# Nanobody substitutions against 7,8-dihydroneopterin aldolase

The target was 7,8-dihydroneopterin aldolase from an Acidobacteriota bacterium.

Target sequence: MDKIFLEGIRLGIKVGTTKEERSKPQPCRLDLTLVANLDQAGRTGELEGTVDYARVFKSVEKICLDETFTLLEEVAYQVCCQILENFEVKQVKLRIRKLQPFSDQLDSVGIEIKRKRRNVKK

Starting nanobody, numbered sequentially: DVQLVESGGGLVQPGGSLRLSCAYSGSFFSLFLMDWYRQAPGKERELVAGIQKGVFSDADSTNYADSVKGRFTISRDSAKNTVYLQMNSLKPEDTAVYYCNAIDMSGDKAYNYWGQGTQVTVSS

This is the structural model for those sequences.
Amino acid sequence: MDKIFLEGIRLGIKVGTTKEERSKPQPCRLDLTLVANLDQAGRTGELEGTVDYARVFKSVEKICLDETFTLLEEVAYQVCCQILENFEVKQVKLRIRKLQPFSDQLDSVGIEIKRKRRNVKK
Amino acid sequence: DVQLVESGGGLVQPGGSLRLSCAYSGSFFSLFLMDWYRQAPGKERELVAGIQKGVFSDADSTNYADSVKGRFTISRDSAKNTVYLQMNSLKPEDTAVYYCNAIDMSGDKAYNYWGQGTQVTVSS
Repeated sequence: MDKIFLEGIRLGIKVGTTKEERSKPQPCRLDLTLVANLDQAGRTGELEGTVDYARVFKSVEKICLDETFTLLEEVAYQVCCQILENFEVKQVKLRIRKLQPFSDQLDSVGIEIKRKRRNVKK
Repeated sequence: DVQLVESGGGLVQPGGSLRLSCAYSGSFFSLFLMDWYRQAPGKERELVAGIQKGVFSDADSTNYADSVKGRFTISRDSAKNTVYLQMNSLKPEDTAVYYCNAIDMSGDKAYNYWGQGTQVTVSS
């Protein structure tokens, strides 16, 4: 299956189970894998035949910077849903890690989710 | 190593203004999160304002503590490796040592750095 990668996205996200964590952006790293058909862009060189990764990045940035979250799961779920709704993507995988610059014991905590576009008619 | 140097502190009357600067140096290509904190005598260090660089958006993302919204403005000049805190309508309760903090996440692990602080005193 053809894939597009956006790796090492750096974003400060207001996310955490405490009010202190939610009051300021936490350093996060996001990795996206998008499943899409790349045959047309490969044959023609036309941008319309692929998923515009700059637009995907901009969408992710807006979601993450405009809102406050309690859980990384909420961030990941909302990002994946928006990508599937707004882009020609069959499946999205998102790995998100909250980095721990003040911890001696732990570099990061994170989750990885996968979501597929529903292709069943109503 | 990264070094952060604050400047621009001083004594000012209530209602006055100051602009703090945080100059950063070191051999790395980008600081991701830059924050101003403050610590009054006998109190814990608290976040004042933060700024993060947008990559594909046209504007930096900023955040402020409720106590300073509308009075303080954080901004960045990447060409000078400097972050600013414009402080207007200063009040005696703004008296504190102000610290710059930076988080570098260019590698696999994030690191934080603190400046030495600059004193701001608001009194008549």

All structures and binding effects here are model predictions, and experiments might show otherwise.

## Round 1: Lys53→Gly, Val55→Ile, Ala110→Ser, Asn112→Leu

In the starting nanobody, the first baseline, Lys53 made no stable contact, Val55 met target Phe57 and Glu61, Ala110 met target Leu99 and Pro101, and Asn112 met target Pro101 and Phe102. The variant was predicted to bind about equally and was set aside. Ile55 only grazed target Glu61, and Ser110 and Leu112 lost target Pro101, suggesting that these contacts were dispensable.

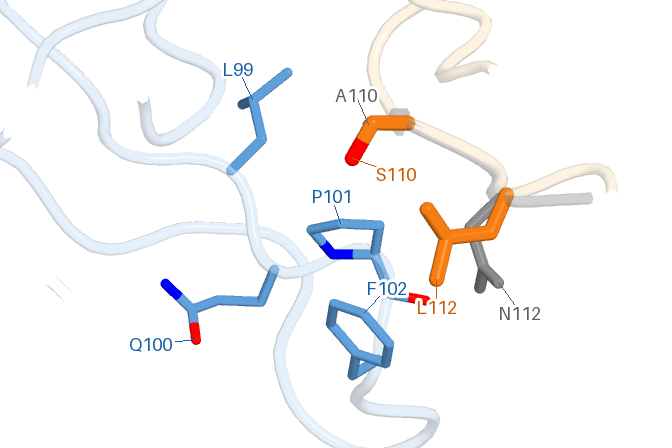
Ala110→Ser and Asn112→Leu, with old side chains gray, new ones orange and target Leu99 to Phe102 blue. Only one of the repeated predictions is pictured each time, with dashes for its possible hydrogen bonds; the text follows the consensus of the predictions, so the two can differ.

## Round 2: Met105→Trp, Ser106→Lys

In CDR3, Met105 lay against target Arg10, Pro27 and Cys28 and hydrogen-bonded through its backbone to target Arg29; Ser106 brushed both arginines. These substitutions reduced predicted binding and were dropped. Trp105 reached target Leu99 but lost Pro27 and the hydrogen bond, while Lys106 made no lasting contact. A rigid indole may fit this strand surface less well than flexible methionine.

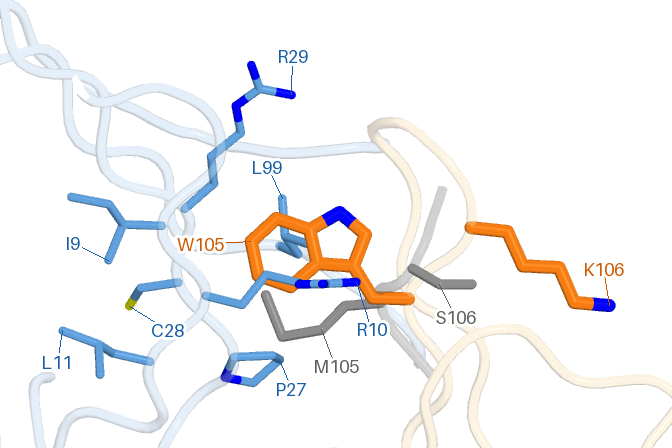
Met105→Trp and Ser106→Lys beside target Arg10, Pro27, Cys28, Arg29 and Leu99.

## Round 3: Leu33→Val, Phe56→Ser, Tyr111→Glu

Leu33 covered target Gly12, Pro25 and Pro27, Phe56 rested on helical target residues Ala54, Phe57 and Lys58, and Tyr111 grazed target Pro101. This set impaired modelled binding and was discarded. Val33 and Glu111 made no stable contact, and Ser56 only skimmed the helix. Shrinking two hydrophobic side chains probably left too little surface buried.

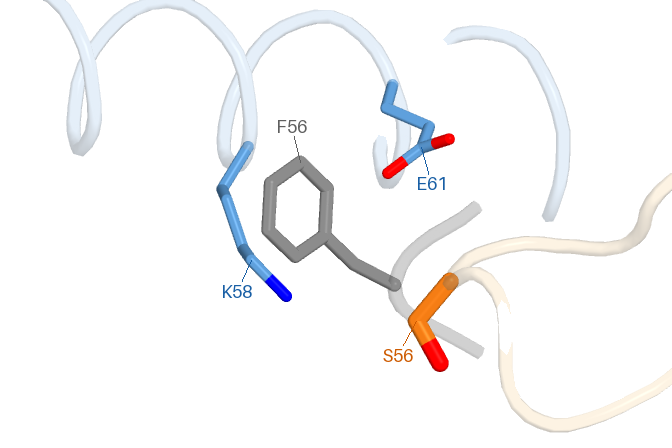
Phe56→Ser near target Lys58 and Glu61, with the old binder laid onto the new pose.

## Round 4: Phe56→Leu, Lys109→Tyr

Phe56 lay on the target helix, and Lys109 formed a salt bridge with target Asp107. The variant was expected to bind much like the baseline, which was retained. Leu56 kept target Ala54 and Phe57, so an aliphatic group apparently sufficed. Tyr109 traded the salt bridge for target Phe102, and new backbone hydrogen bonds from Ala110 to target Gln100 and Phe102 may have compensated.

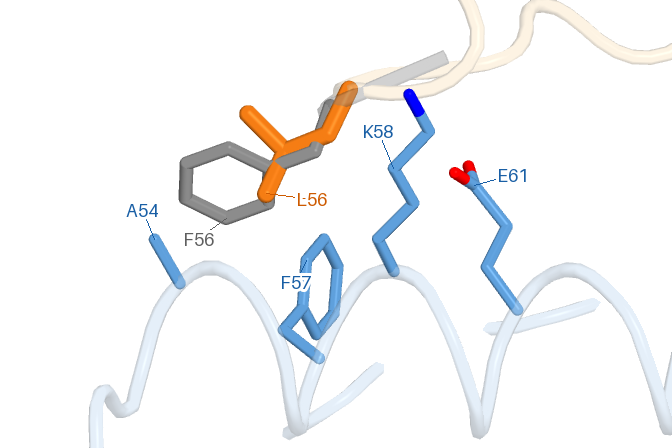
Phe56→Leu beside target Ala54, Phe57, Lys58 and Glu61.

## Round 5: Phe32→Tyr, Val55→Pro, Asn112→Ala

Phe32 leaned on target Arg10, Val55 met target Phe57 and Glu61, and Asn112 hydrogen-bonded to the target Pro101 backbone. The substitutions did essentially nothing to predicted binding and were not kept. Tyr32, Pro55 and Ala112 still met target Arg10, Phe57 and Phe102, respectively. The hydrogen bonds at 55 and 112 disappeared, so neither seemed essential.

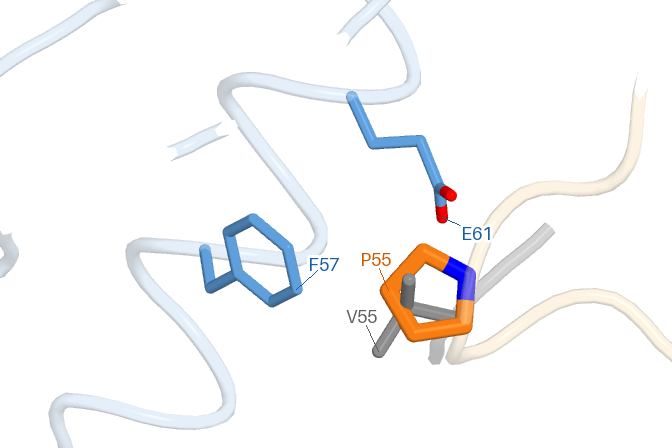
Val55→Pro beside target Phe57 and Glu61.

## Round 6: Phe29→Tyr, Phe32→Gln

In CDR1, Phe29 had no stable contact, whereas Phe32 lay against target Arg10. This pair improved predicted binding and became the baseline. Tyr29 rested against and hydrogen-bonded to target Arg10, which Gln32 only brushed, and the binder's Asp108 gained a salt bridge to target Arg97. The added hydroxyl plausibly helped, although neither substitution was tested alone.

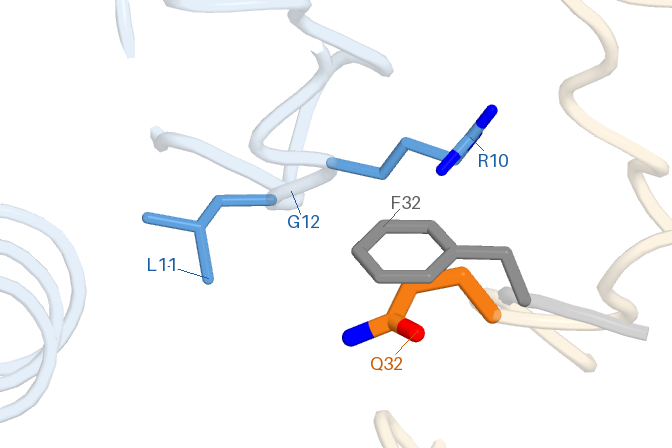
Phe32→Gln beside target Arg10, Leu11 and Gly12.

## Round 7: Leu33→Pro, Phe56→Ile, Ser57→Asn, Lys109→Arg

Leu33 covered target Gly12, Pro25 and Pro27, Phe56 and Ser57 made backbone hydrogen bonds to target Glu61, and Lys109 paired with target Asp107. The variant was predicted to bind far worse and was rejected. It could not be placed reliably on the target, leaving no contacts to interpret. Proline may have distorted CDR1, but the cause was not isolated.

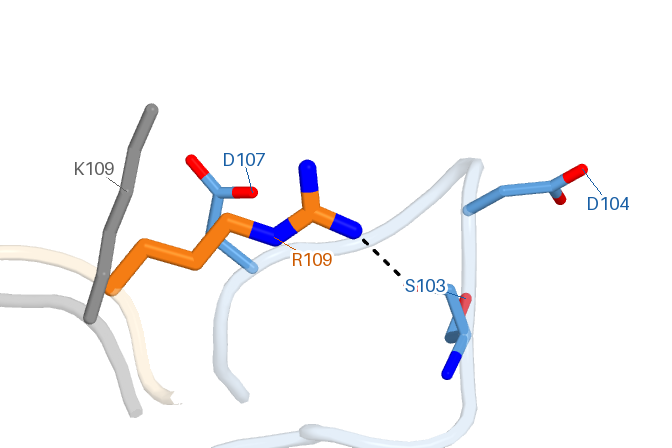
Lys109→Arg with target Ser103, Asp104 and Asp107.

## Round 8: Leu33→Lys, Gly54→Arg

Leu33 occupied the nonpolar patch around target Pro25 and Pro27, and Gly54 in CDR2 grazed target Glu61. The pair greatly reduced modelled binding, so the baseline stood. Again, no reliable binding geometry emerged. Burying a lysine charge against prolines would be costly, although Arg54 could not be excluded on this evidence.

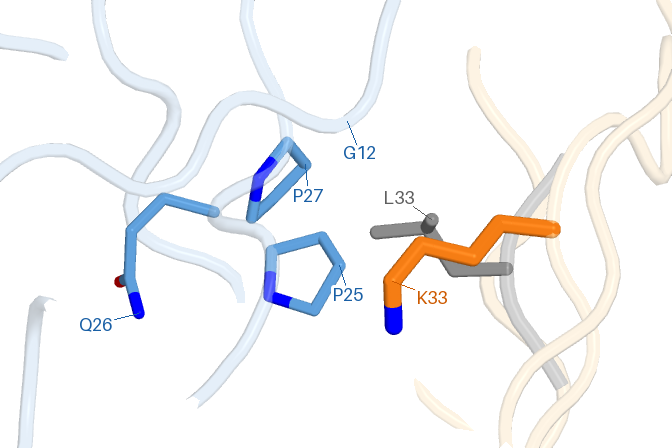
Leu33→Lys with target Gly12, Pro25, Gln26 and Pro27.

## Round 9: Gln32→Leu, Asp108→Phe

Gln32 skimmed target Arg10, and Asp108 formed salt bridges with target Arg29 and Arg97. These substitutions improved computed binding and were carried forward. Leu32 settled against target Arg10, Leu11 and Pro27, while its neighbor Leu33 retained only target Pro25. Phe108 lay against the arginines that aspartate had bridged. Added nonpolar contact probably contributed.

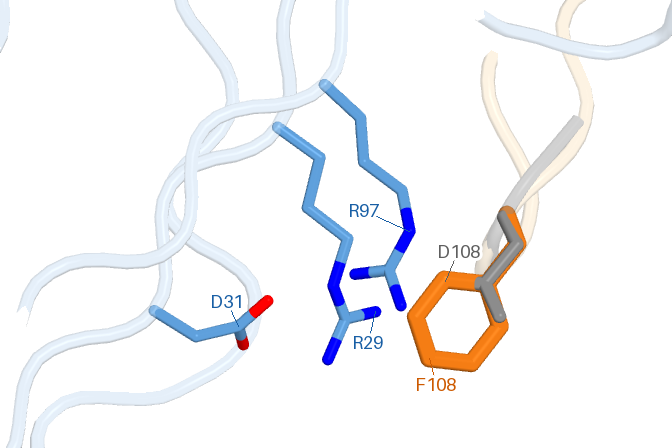
Asp108→Phe beside target Arg29, Asp31 and Arg97.

## Round 10: Ser30→Leu, Leu32→Phe, Ile103→Val, Phe108→Asp

Ser30 met target Arg10, Leu32 met target Arg10, Leu11 and Pro27, Ile103 spanned target Pro27, Pro101 and Phe102, and Phe108 covered target Arg29 and Arg97. The variant was expected to bind much more weakly and was abandoned. Asp108 restored its salt bridges, but Leu30 only brushed target Arg10, Phe32 exchanged target Pro27 for Gly12, and Val103 merely grazed Pro27. Looser packing around that proline may have been responsible.

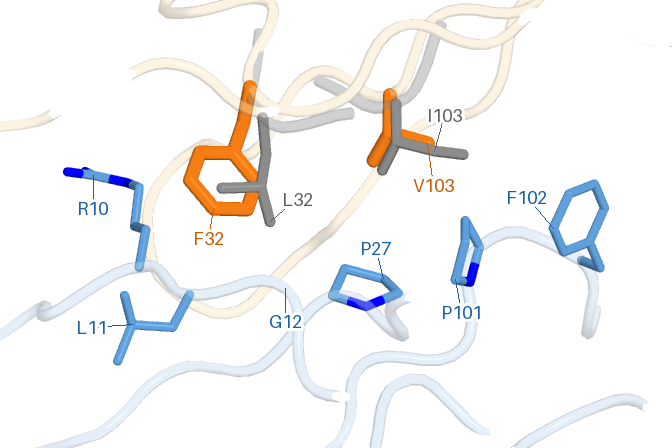
Leu32→Phe and Ile103→Val among target Arg10, Leu11, Gly12, Pro27, Pro101 and Phe102.

## Round 11: Leu33→Val, Tyr111→Phe, Asn112→Ile

Leu33 touched target Pro25, Tyr111 grazed target Pro101, and Asn112 met target Pro101 and Phe102. The substitutions sharply lowered predicted binding and were dropped. Val33 and Ile112 kept the same partners, and Phe111 had none. Elsewhere, Leu32 lost target Pro27, and Tyr37 and Val55 lost hydrogen bonds to target Lys24 and Glu61. The local contacts did not explain so large a decline, which may have reflected a wider shift.

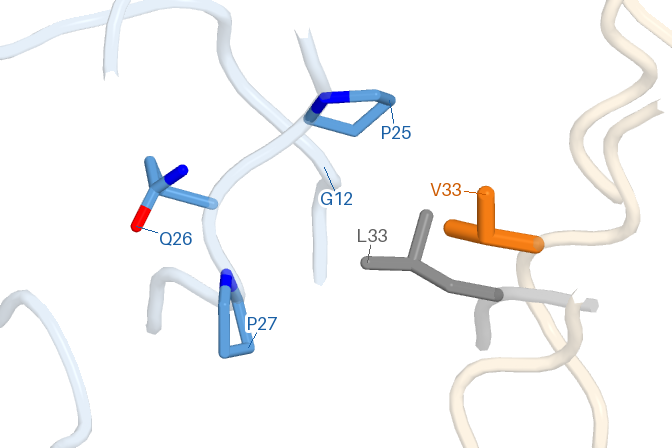
Leu33→Val beside target Gly12, Pro25, Gln26 and Pro27.

## Round 12: Val55→Phe, Phe108→Asp

Val55 contacted target Phe57 and Glu61, and Phe108 covered target Arg29 and Arg97. This pair left modelled binding about unchanged and was not adopted. Phe55 preserved valine's contacts, and Asp108 paired with target Arg97. Position 108 seemed to accept either chemistry, suggesting that Leu32 had supplied more of the gain in round 9.

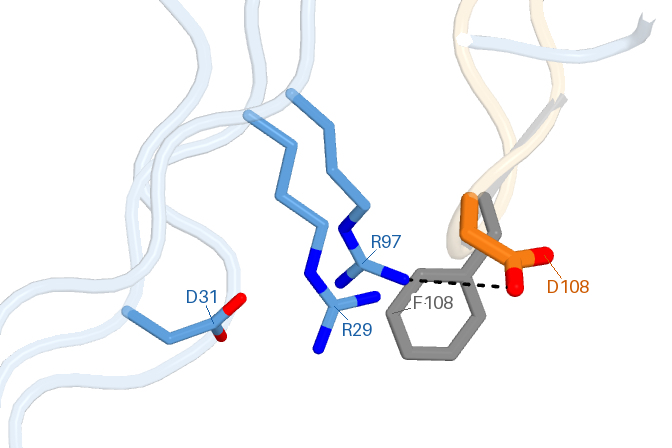
Phe108→Asp beside target Arg29, Asp31 and Arg97.

## Round 13: Ser30→Arg, Gly54→Arg, Ser57→Gly, Lys109→Arg

Ser30 met target Arg10, Gly54 and Ser57 bordered target Glu61, and Lys109 touched target Asp107. The variant was predicted to bind better and became the baseline. Arg54 lay along target Leu65 and formed a salt bridge with Asp66, while Arg109 formed one with target Asp107. Arg30 kept target Arg10, and Gly57 lost contact. Charge pairing was a likely contributor, and the tolerance of Arg54 pointed toward Lys33 as the liability in round 8.

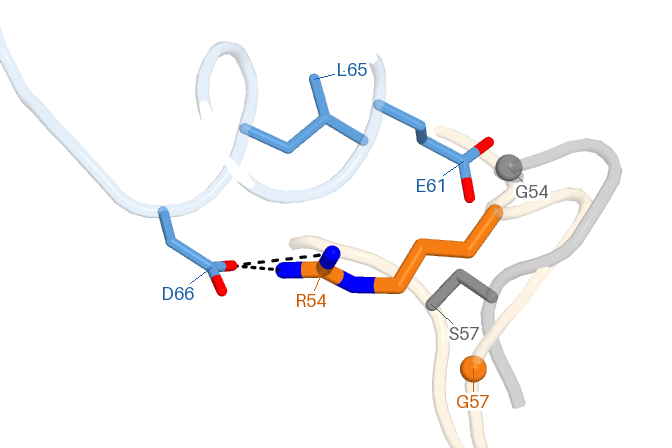
Gly54→Arg and Ser57→Gly beside target Glu61, Leu65 and Asp66.

## Round 14: Leu33→Phe, Ala110→Gly

Leu33 rested on target Pro25, and Ala110 sat among target Pro27, Leu99 and Pro101. The pair severely reduced predicted binding and was discarded. Phe33 exchanged target Pro25 for Gly12 and Pro27, Gly110 only skimmed target Leu99 and Pro101, and the binder's Ile103 lost target Pro101 and Phe102. Removing the methyl group may have loosened CDR3, and the larger ring may have fitted poorly.

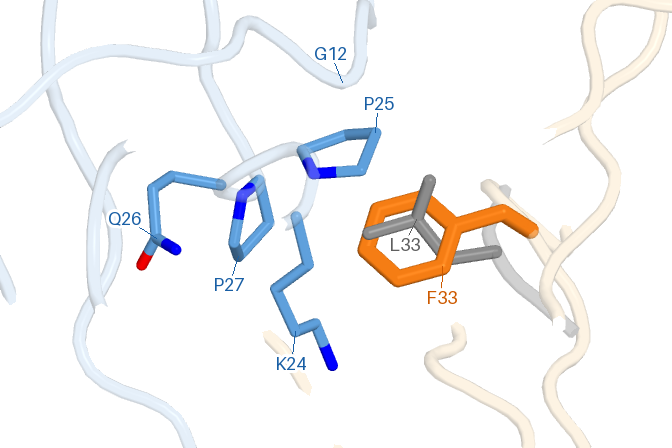
Leu33→Phe beside target Gly12 and Lys24 to Pro27.

## Round 15: Arg30→Leu, Gly107→Thr, Tyr111→Ser

Arg30 lay against target Arg10, the Gly107 backbone hydrogen-bonded to target Arg29, and Tyr111 grazed target Pro101. This set impaired computed binding and was not kept. Leu30 and Ser111 made no stable contact, and Thr107 lost the hydrogen bond, only brushing target Leu99. Leu32 also lost target Arg10, Leu11 and Pro27, so a rearranged CDR1 may have contributed.

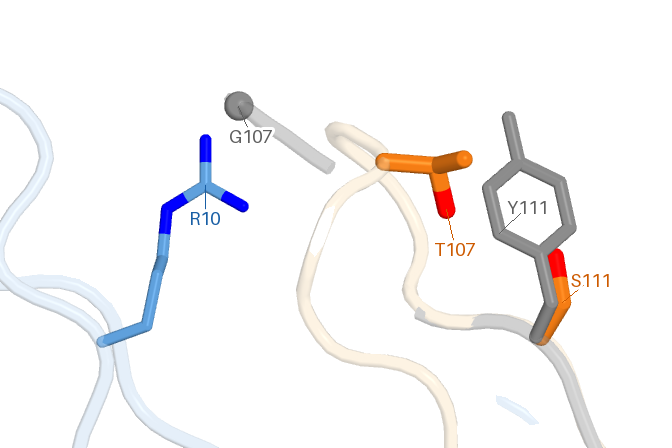
Gly107→Thr and Tyr111→Ser with target Arg10, the old binder laid onto the new pose.

## Round 16: Gly107→Glu, Phe108→Asp, Ala110→Thr

Gly107 hydrogen-bonded to target Arg29, Phe108 covered target Arg29 and Arg97, and Ala110 met target Pro27, Leu99 and Pro101. The variant was predicted to bind better and was adopted. Glu107 kept the backbone hydrogen bond, while Asp108 only grazed target Leu99. Thr110 retained target Pro27 and Leu99 and hydrogen-bonded to Gln100 through both backbone and side chain. These bonds may have outweighed Ile103's lost packing, although no substitution was isolated.

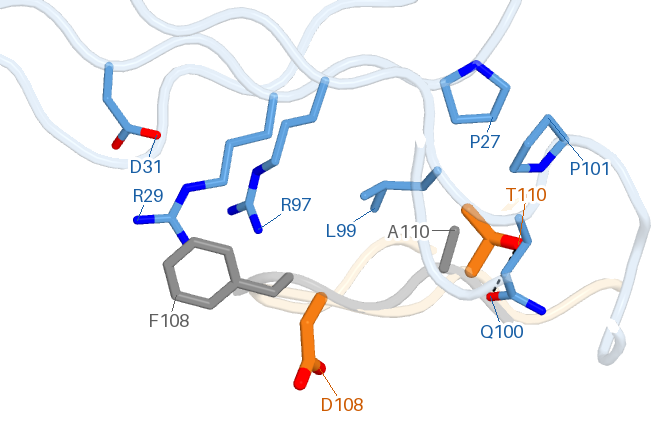
Ala110→Thr and Phe108→Asp among target Pro27, Arg29, Arg97, Leu99 and Gln100.

## Final design and target preferences

The round 16 variant was the best overall, with a confidently modelled interface and far better predicted binding than the start. It carried Tyr29, Arg30, Leu32, Arg54, Gly57, Glu107, Arg109 and Thr110, with Asp108 restored.

Final sequence: DVQLVESGGGLVQPGGSLRLSCAYSGSFYRLLLMDWYRQAPGKERELVAGIQKRVFGDADSTNYADSVKGRFTISRDSAKNTVYLQMNSLKPEDTAVYYCNAIDMSEDRTYNYWGQGTQVTVSS

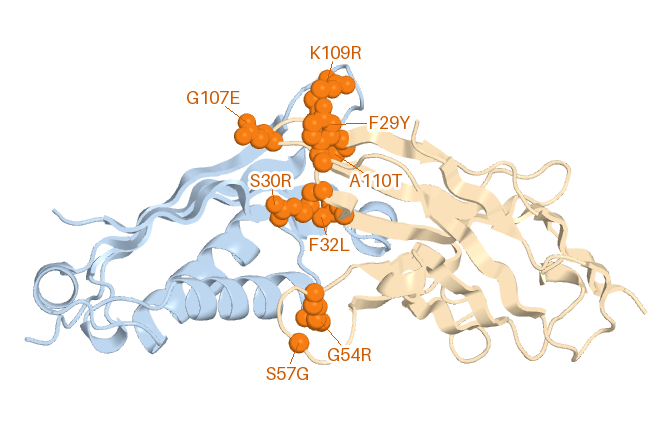
The final complex, with the target pale blue, the binder pale orange and side chains that differ from the start as orange spheres.

The predictions favored leucines at binder positions 32 and 33 against target Leu11, Pro25 and Pro27, with flexible Met105 across the strands bearing target Arg10 and Arg29. Position 110 suited a small side chain able to rest on target Leu99 and hydrogen-bond to Gln100. At the target helix, they favored hydrophobic residues at 55 and 56 against Phe57, backbone hydrogen bonds to Glu61, and arginine at 54 reaching Asp66. Framework Tyr37 and Leu47 held target Lys24, and Gln52 hydrogen-bonded to the target Gly12 backbone. Positions 55 and 108 appeared permissive.

The predictions argued most consistently against replacing Leu33, since valine, proline, lysine and phenylalanine all appeared only in poorer designs. Leu30, Ser56, Val103, Trp105, Thr107, Gly110 and replacements of Tyr111 also accompanied weaker predicted binding. Because substitutions were always combined, each of these preferences remained an inference.